# Antibody Fv variants against a Burkholderiaceae metal ABC transporter ATPase

Target, a metal ABC transporter ATPase (possibly one domain of it): MGIDMQIVYLGFAGSAQIESEAAAQLVRLERFGRAISGCHLAIEVIHARASKDLPEARRAVPDTALNRTVFDARLDLVLRSGELVPLEHRQGPDPDDVIRAAFDAAERLLQQGVTRN

Starting Fv, numbered sequentially along its heavy (H:) and light (L:) chains: VH: QITLKESGPTLVKPTQTLTLTCTFSLFSLSTRGAGVSWIRQPPGKALEWLASIFYNDGTYNNPSLKSRLTVTKDTSKNQVVLTMTNMDPVDTATYYCARTYYSSSYLVGGYVWGQGTLVTVSS VL: DIQMTQSPSSLSTSVGDRVTITCRASQGFSNLPAWYQQKPGKAPKLLIYAAYFLRSGVASRFSGSGSGTDFTFTISSLQPEDVATYFCQQLSSNQYTFGQGTKLEIK

The two are predicted to dock like this:
Amino acid sequence: MGIDMQIVYLGFAGSAQIESEAAAQLVRLERFGRAISGCHLAIEVIHARASKDLPEARRAVPDTALNRTVFDARLDLVLRSGELVPLEHRQGPDPDDVIRAAFDAAERLLQQGVTRN
Amino acid sequence: QITLKESGPTLVKPTQTLTLTCTFSLFSLSTRGAGVSWIRQPPGKALEWLASIFYNDGTYNNPSLKSRLTVTKDTSKNQVVLTMTNMDPVDTATYYCARTYYSSSYLVGGYVWGQGTLVTVSS
Amino acid sequence: DIQMTQSPSSLSTSVGDRVTITCRASQGFSNLPAWYQQKPGKAPKLLIYAAYFLRSGVASRFSGSGSGTDFTFTISSLQPEDVATYFCQQLSSNQYTFGQGTKLEIK
């Protein structure tokens, strides 16, 4: 019996690739099943706008400054008590990398033992 | 499990100031992401959010009541205080405090709720 | 002002039936909603947050769906203990706006 995971996609429909990566990362947490009952993963697409108000940005690097896609991953742990433990969100251009970073933070927290207070 | 409890007067006269205290346990407003909200419900009516305060001192008041509301916290006592000025009979309601979780993507205005306290405004 | 419209305002149905309640923002930007159950004389209880996540301990017959301005709360098979008033809540225009509620009863 594993830990239940729920995934939410914001600003896009999700993908099988992202779900496969999240499932692979969840395996790292299964040994902590006495402390947590689940996790909730929110993945958001954020489009960064260019700094078009800066004079040089308008002319110097128009293509590199426009509409970059950034993924934001936020992981909430669900304790056996039912309480949420929100972790710091991670951002980056590669959704697999941000998911891995979120689970890295979760694993570090859980390796210290569940802290309350 | 975490708990919250509202305390304060249950009867207030029109024009008076209402002060309610929310005392909570088993979580701290020093924890990242922690917040407390005040919500009220007139008898038989919908829920109405009043104000929220968060771990980072962020404070948000319902704009329709903004000039009447003050929310403060005492993290060391696990307390949040709501002050609402110039009370009127239409403000008669059950007042709740609730643990709030907020992010840029979603809001949980009431993850866990206190039992509520009925405040009657009557001359 | 962005308004939240919750429908229906009341609903009477049978044990075992599927129940659907909708929550719609009139326009503009809004966050993903939360759904609450309130029984008479009690404080509301969170069932679902971020449109989709079940709170720990909530039965799996409850679910949420939707996107944009239109969101749906579903009970897949109504149970007697589900008799209550249900509220949605969204963040809209710097306000935590609640729907007006849906009173659910059993025939």

Every structure was computed, and every effect reflects a structure prediction model's assessment of the interface rather than a measurement.

## CDR-L2 and the adjoining framework

The first candidate carried L:Leu54Arg in CDR-L2, and predicted binding was essentially unchanged. Both residues hydrogen-bonded to target Gln6 through their backbone, which may explain why the side chain mattered little. The pose shifted and H:Val108 met target Leu84, but the starting design remained the incumbent.

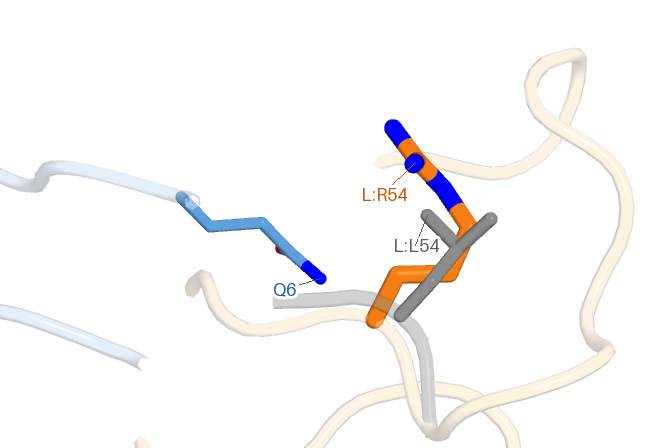
L:Leu54Arg beside target Gln6, with the old side chain in gray, the new one in orange and the target in blue. Dashes in these pictures mark polar contacts in a single prediction; the description keeps to bonds found in a majority of the models.

Pairing L:Leu54Arg with L:Arg55Lys was predicted to strengthen binding, and this candidate became the incumbent. The backbone bond to target Gln6 persisted, and neither residue at L:55 touched the target consistently. Elsewhere, H:Tyr101 gained a hydrogen bond to target Glu83, while H:Tyr111 stopped resting against that residue. Since L:Leu54Arg alone had been neutral, the lysine probably helped indirectly, by itself or together with L:Arg54.

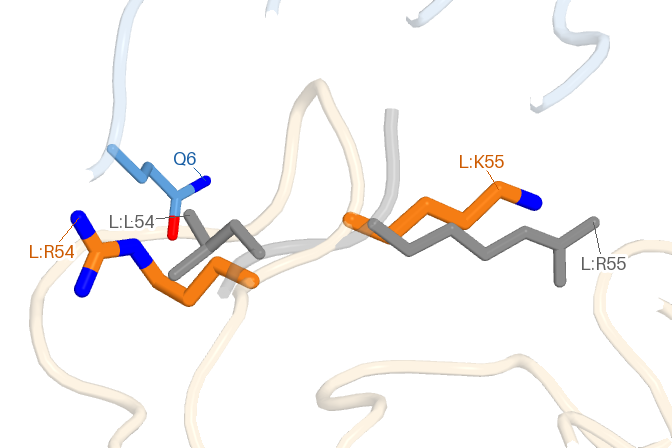
L:Leu54Arg and L:Arg55Lys, shown with target Gln6.

The framework mutation L:Tyr49Gly was predicted to weaken binding greatly. The tyrosine had hydrogen-bonded to target His40 and Asp76 and lain against His40 and Leu84, whereas glycine made no lasting contact. CDR-H3 also exchanged hydrogen bonds: H:Ser103 and H:Ser105 took up target Asp76 and H:Ser104 reached the target Leu87 backbone, while H:Tyr101, H:Ser105 and H:Tyr106 lost their bonds to target Glu83, Arg74 and Asp76, respectively. The new bonds apparently could not replace a ring that supplied both packing and a well-placed hydroxyl.

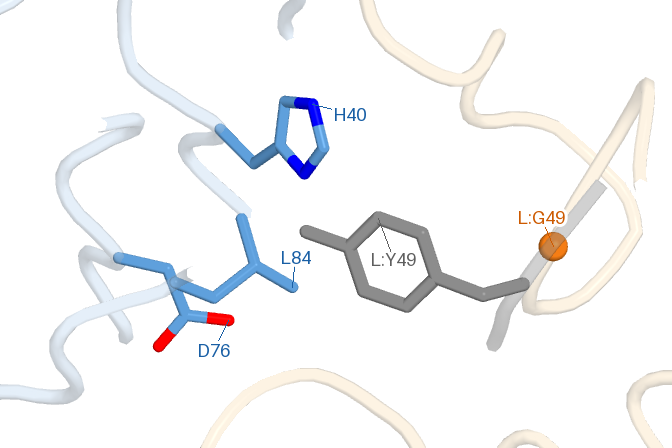
L:Tyr49Gly with target His40, Asp76 and Leu84.

With L:Tyr52Asp in CDR-L2, predicted binding was much weaker than the incumbent's. The tyrosine had covered target Val8 and Leu10, and the variant could not be placed reliably on the target. A short, charged side chain was probably a poor partner for these two hydrophobic strand residues.

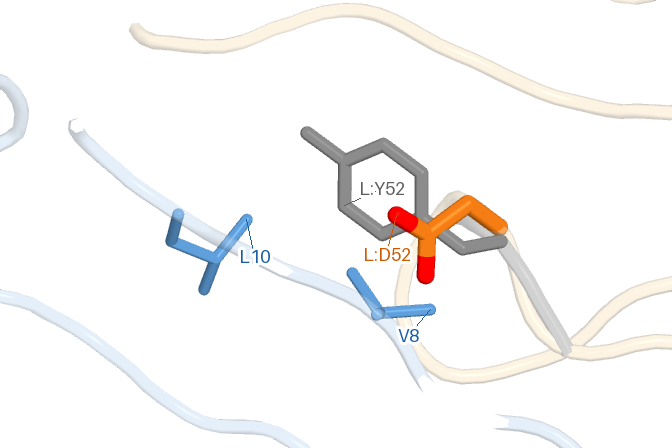
L:Tyr52Asp laid onto the incumbent's pose, with target Val8 and Leu10.

The combination of H:Ser28Asp in CDR-H1 and L:Phe53Tyr in CDR-L2 had a strongly negative predicted effect. H:Ser28 had only grazed target Asn117, while L:Phe53 had nestled among target Gln6, Val8, His40, Leu41 and Ala42. No dependable pose emerged for the variant. An added hydroxyl may have fitted badly in that snug site, but the new heavy-chain charge could also have been responsible.

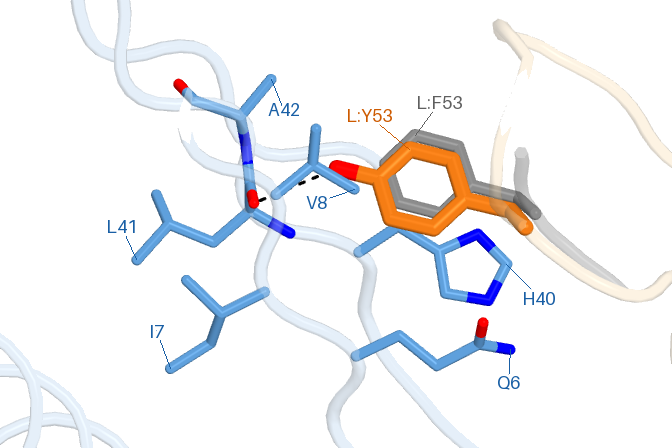
L:Phe53Tyr among target Gln6, Ile7, Val8, His40, Leu41 and Ala42.

## CDR-H3 and the target strand around Leu84

A candidate with H:Tyr101Gln and H:Ser104Asp, both in CDR-H3, was predicted to bind far more weakly. In the incumbent, H:Tyr101 had leaned on target Glu83 and Leu84 and hydrogen-bonded to Glu83 and the Leu84 backbone, while H:Ser104 had bonded to target His89. The variant's placement was too uncertain to assign contacts. Lost nonpolar surface and an added negative charge were both plausible causes, and this pairing could not separate them.

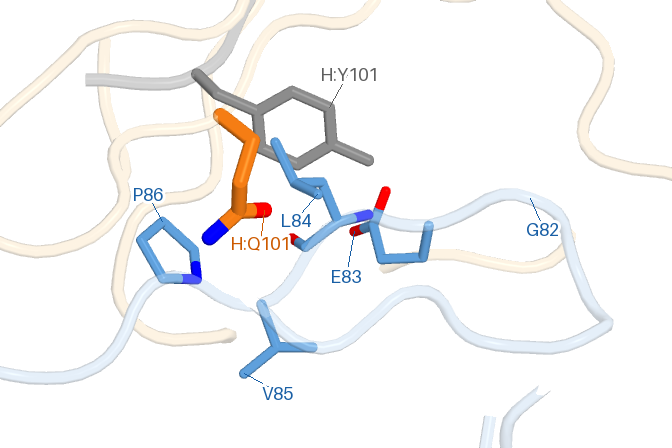
H:Tyr101Gln laid onto the incumbent's pose, with target Gly82, Glu83, Leu84, Val85 and Pro86.

The single mutation H:Tyr101Ile was predicted to strengthen binding and was carried forward. Isoleucine gave up the tyrosine's hydrogen bonds and sat against target Leu84 and Pro86. H:Ser103 also met Pro86, and H:Tyr111 regained contact with target Glu83. This suggested that hydrophobic packing along the strand could serve at H:101 even without polar bonds.

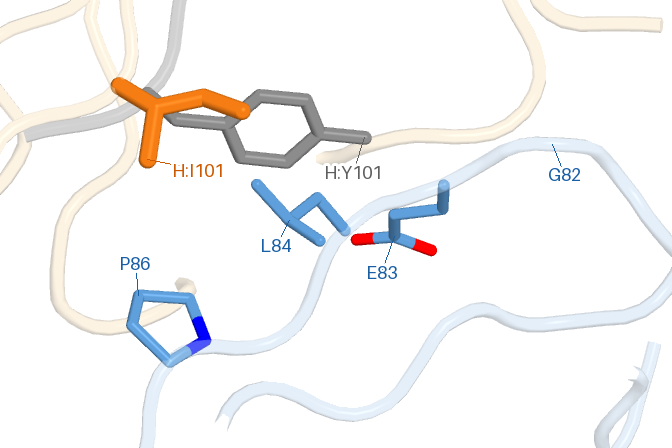
H:Tyr101Ile with target Gly82, Glu83, Leu84 and Pro86.

Farther along CDR-H3, H:Tyr111Asn made predicted binding much weaker. The tyrosine had hydrogen-bonded to the backbone of target Gly82 and lain across Glu83 and Leu84. With asparagine, the complex had no trustworthy arrangement. The small amide probably lacked the reach and nonpolar surface to cover this stretch.

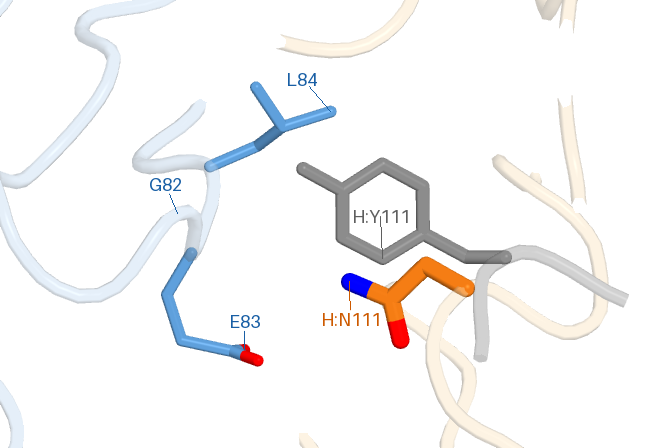
H:Tyr111Asn with target Gly82, Glu83 and Leu84.

At the same position, H:Tyr111Met had a negative predicted effect, though a smaller one than asparagine. Methionine still touched target Leu84 but lost the Gly82 bond and the Glu83 contact. A long hydrophobic side chain seemed to replace only part of what the ring provided, and the incumbent stood.

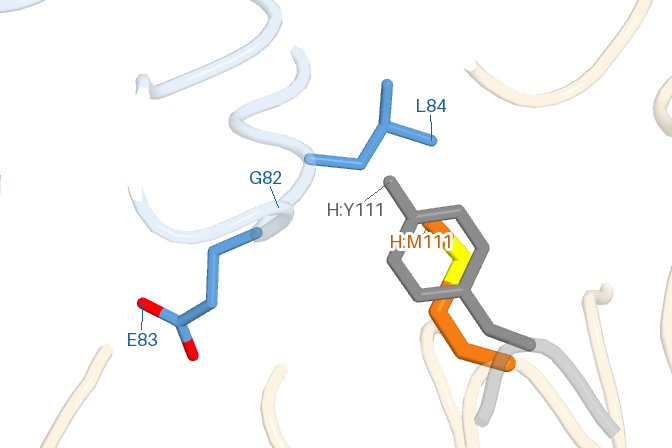
H:Tyr111Met beside target Gly82, Glu83 and Leu84.

Together, H:Gly109Phe in CDR-H3 and the CDR-L2 reversion L:Arg54Leu were predicted to weaken binding. Neither glycine nor phenylalanine at H:109 held a stable target contact, and L:54 kept its backbone bond to target Gln6. The pose moved, bringing L:Leu32 against target Leu10. These contacts did not explain the decline, although replacing glycine with a bulky residue can change a loop's shape.

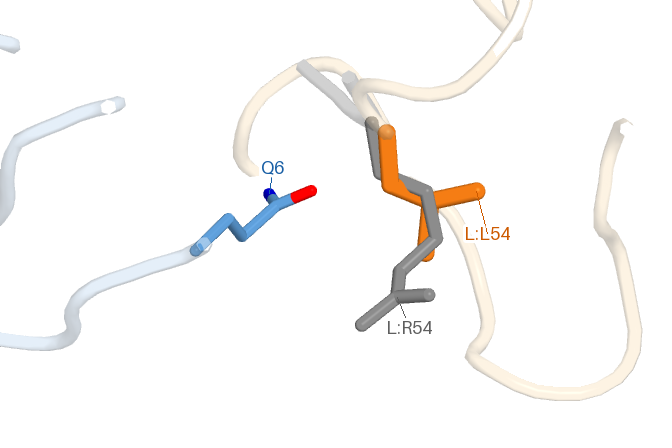
L:Arg54Leu beside target Gln6.

The H:Tyr111Glu candidate was predicted to bind much more weakly than the incumbent. Glutamate touched target Leu84 and hydrogen-bonded to its backbone, but the tyrosine's contacts with Gly82 and Glu83 disappeared. Losing the ring and placing a carboxylate near target Glu83 probably outweighed the new bond.

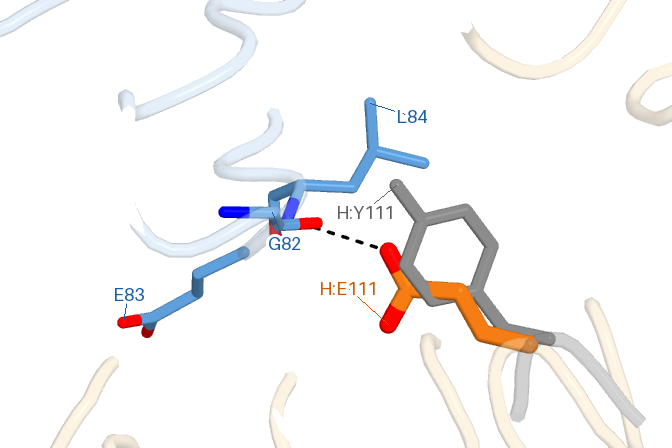
H:Tyr111Glu with target Gly82, Glu83 and Leu84.

## The CDR1 loops and their neighbors

For L:Asn31Lys in CDR-L1, the predicted effect was positive, and the candidate became the incumbent. Neither asparagine nor lysine engaged the target persistently, so the contacts offered no explanation for the gain.

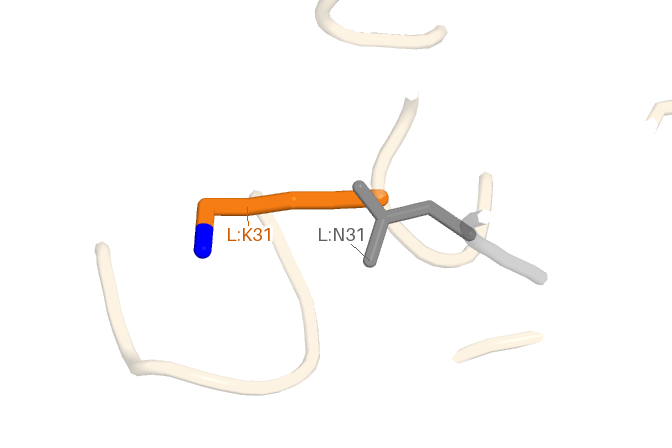
L:Asn31Lys, with no target residue near enough to be drawn.

Adding H:Ser30Glu in CDR-H1 and H:Ser105His in CDR-H3 made predicted binding stronger, and both mutations were carried forward. H:30 had no regular target partner before or after. H:Ser105 had rested against target Arg74, and histidine kept that contact, added a hydrogen bond to it and reached target His89. The larger polar ring offered a plausible explanation, but its contribution was not separated from the glutamate's.

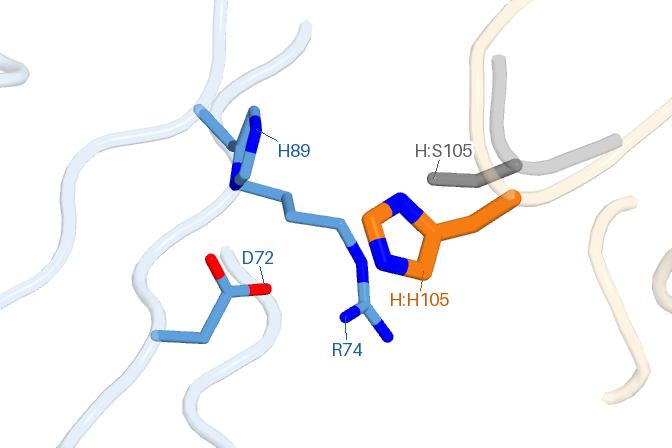
H:Ser105His with target Asp72, Arg74 and His89.

A candidate combining H:Tyr111Leu in CDR-H3 with L:Phe53Tyr in CDR-L2 was predicted to bind far more weakly. Leucine touched only target Glu83, giving up the Gly82 backbone bond and the packing against Gly82 and Leu84. L:Tyr53 stayed on target Val8, His40 and Ala42 but lost Gln6 and Leu41. Both sites had shed contacts, so either mutation or both could have caused the drop.

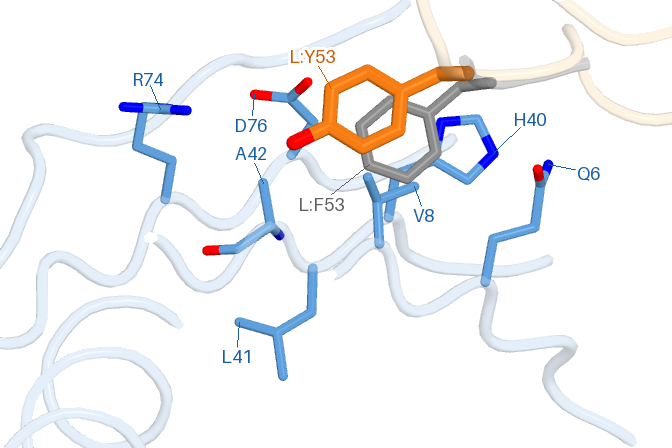
L:Phe53Tyr with target Gln6, Val8, His40, Leu41, Ala42, Arg74 and Asp76.

With H:Thr31Ile in CDR-H1 and the CDR-H3 reversions H:Ile101Tyr and H:His105Ser, the Fv was predicted to bind more tightly and replaced the incumbent. H:Ile31 lay against target Glu83 and Val85, where threonine had made no sustained contact. H:Tyr101 left target Pro86, covered Glu83 and Leu84, and recovered its bonds to Glu83 and the Leu84 backbone. H:Ser105 kept the bond and packing with target Arg74 but no longer reached His89. H:Ser103 also lost target Pro86, and H:Tyr111 lost its hold on target Gly82. The new hydrophobic contact at H:31 may have contributed, although no candidate tested it alone.

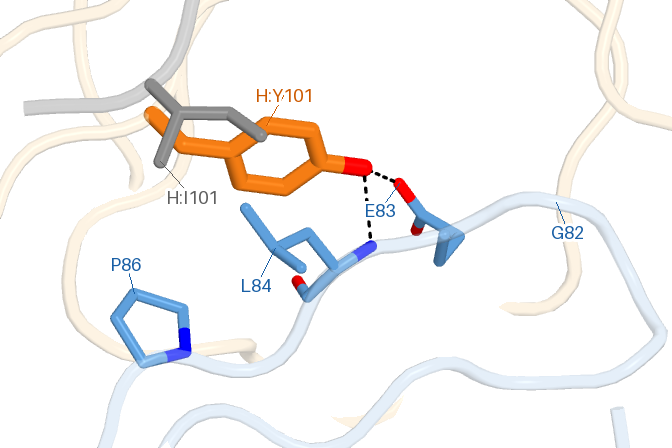
H:Ile101Tyr with target Gly82, Glu83, Leu84 and Pro86.

## The whole interface

That candidate ranked best overall, with this sequence: VH: QITLKESGPTLVKPTQTLTLTCTFSLFSLEIRGAGVSWIRQPPGKALEWLASIFYNDGTYNNPSLKSRLTVTKDTSKNQVVLTMTNMDPVDTATYYCARTYYSSSYLVGGYVWGQGTLVTVSS VL: DIQMTQSPSSLSTSVGDRVTITCRASQGFSKLPAWYQQKPGKAPKLLIYAAYFRKSGVASRFSGSGSGTDFTFTISSLQPEDVATYFCQQLSSNQYTFGQGTKLEIK

Its predicted binding was much stronger than the starting design's, and its interface was modelled with confidence. It differed from the start by H:Ser30Glu, H:Thr31Ile, L:Asn31Lys, L:Leu54Arg and L:Arg55Lys.

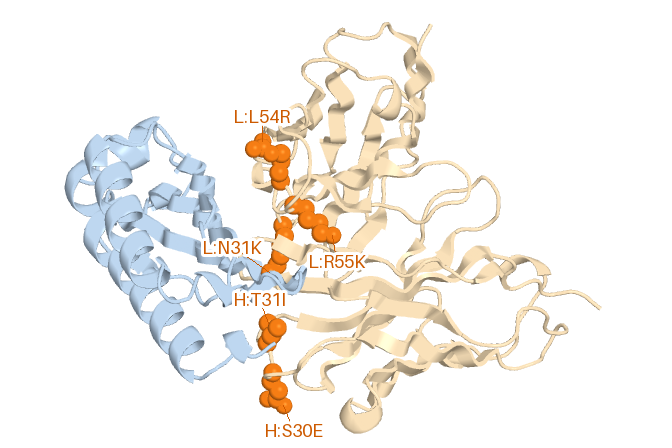
The final complex, with the target in pale blue, the Fv in pale orange and the side chains that differ from the start as orange spheres.

The predictions favored aromatic side chains laid across the target's strands. In the light chain, these were L:Tyr49 bonding to target His40 and Asp76, L:Tyr52 covering target Val8 and Leu10, and L:Phe53 among target Gln6, Val8 and His40 to Ala42. In the heavy chain, H:Tyr111 on target Leu84 outranked every replacement tried, while H:101 accepted tyrosine or isoleucine, both able to offer that leucine a nonpolar surface.

Around this core, the best design placed hydrophobic H:Ile31 by target Val85, and hydrogen-bonding H:Ser105 and H:Tyr106 by target Arg74 and Asp76. H:Arg99 and H:Arg32 formed salt bridges with target Glu83 and Glu88, though neither arginine was varied.

The predictions disfavored removing the ring at L:49, placing an acid at L:52 or H:111, and shortening H:111 to a small amide. Candidates containing L:Phe53Tyr, H:Gly109Phe, H:Tyr101Gln or an aspartate at H:28 or H:104 also fared worse, but those warnings were less certain because each mutation came with another.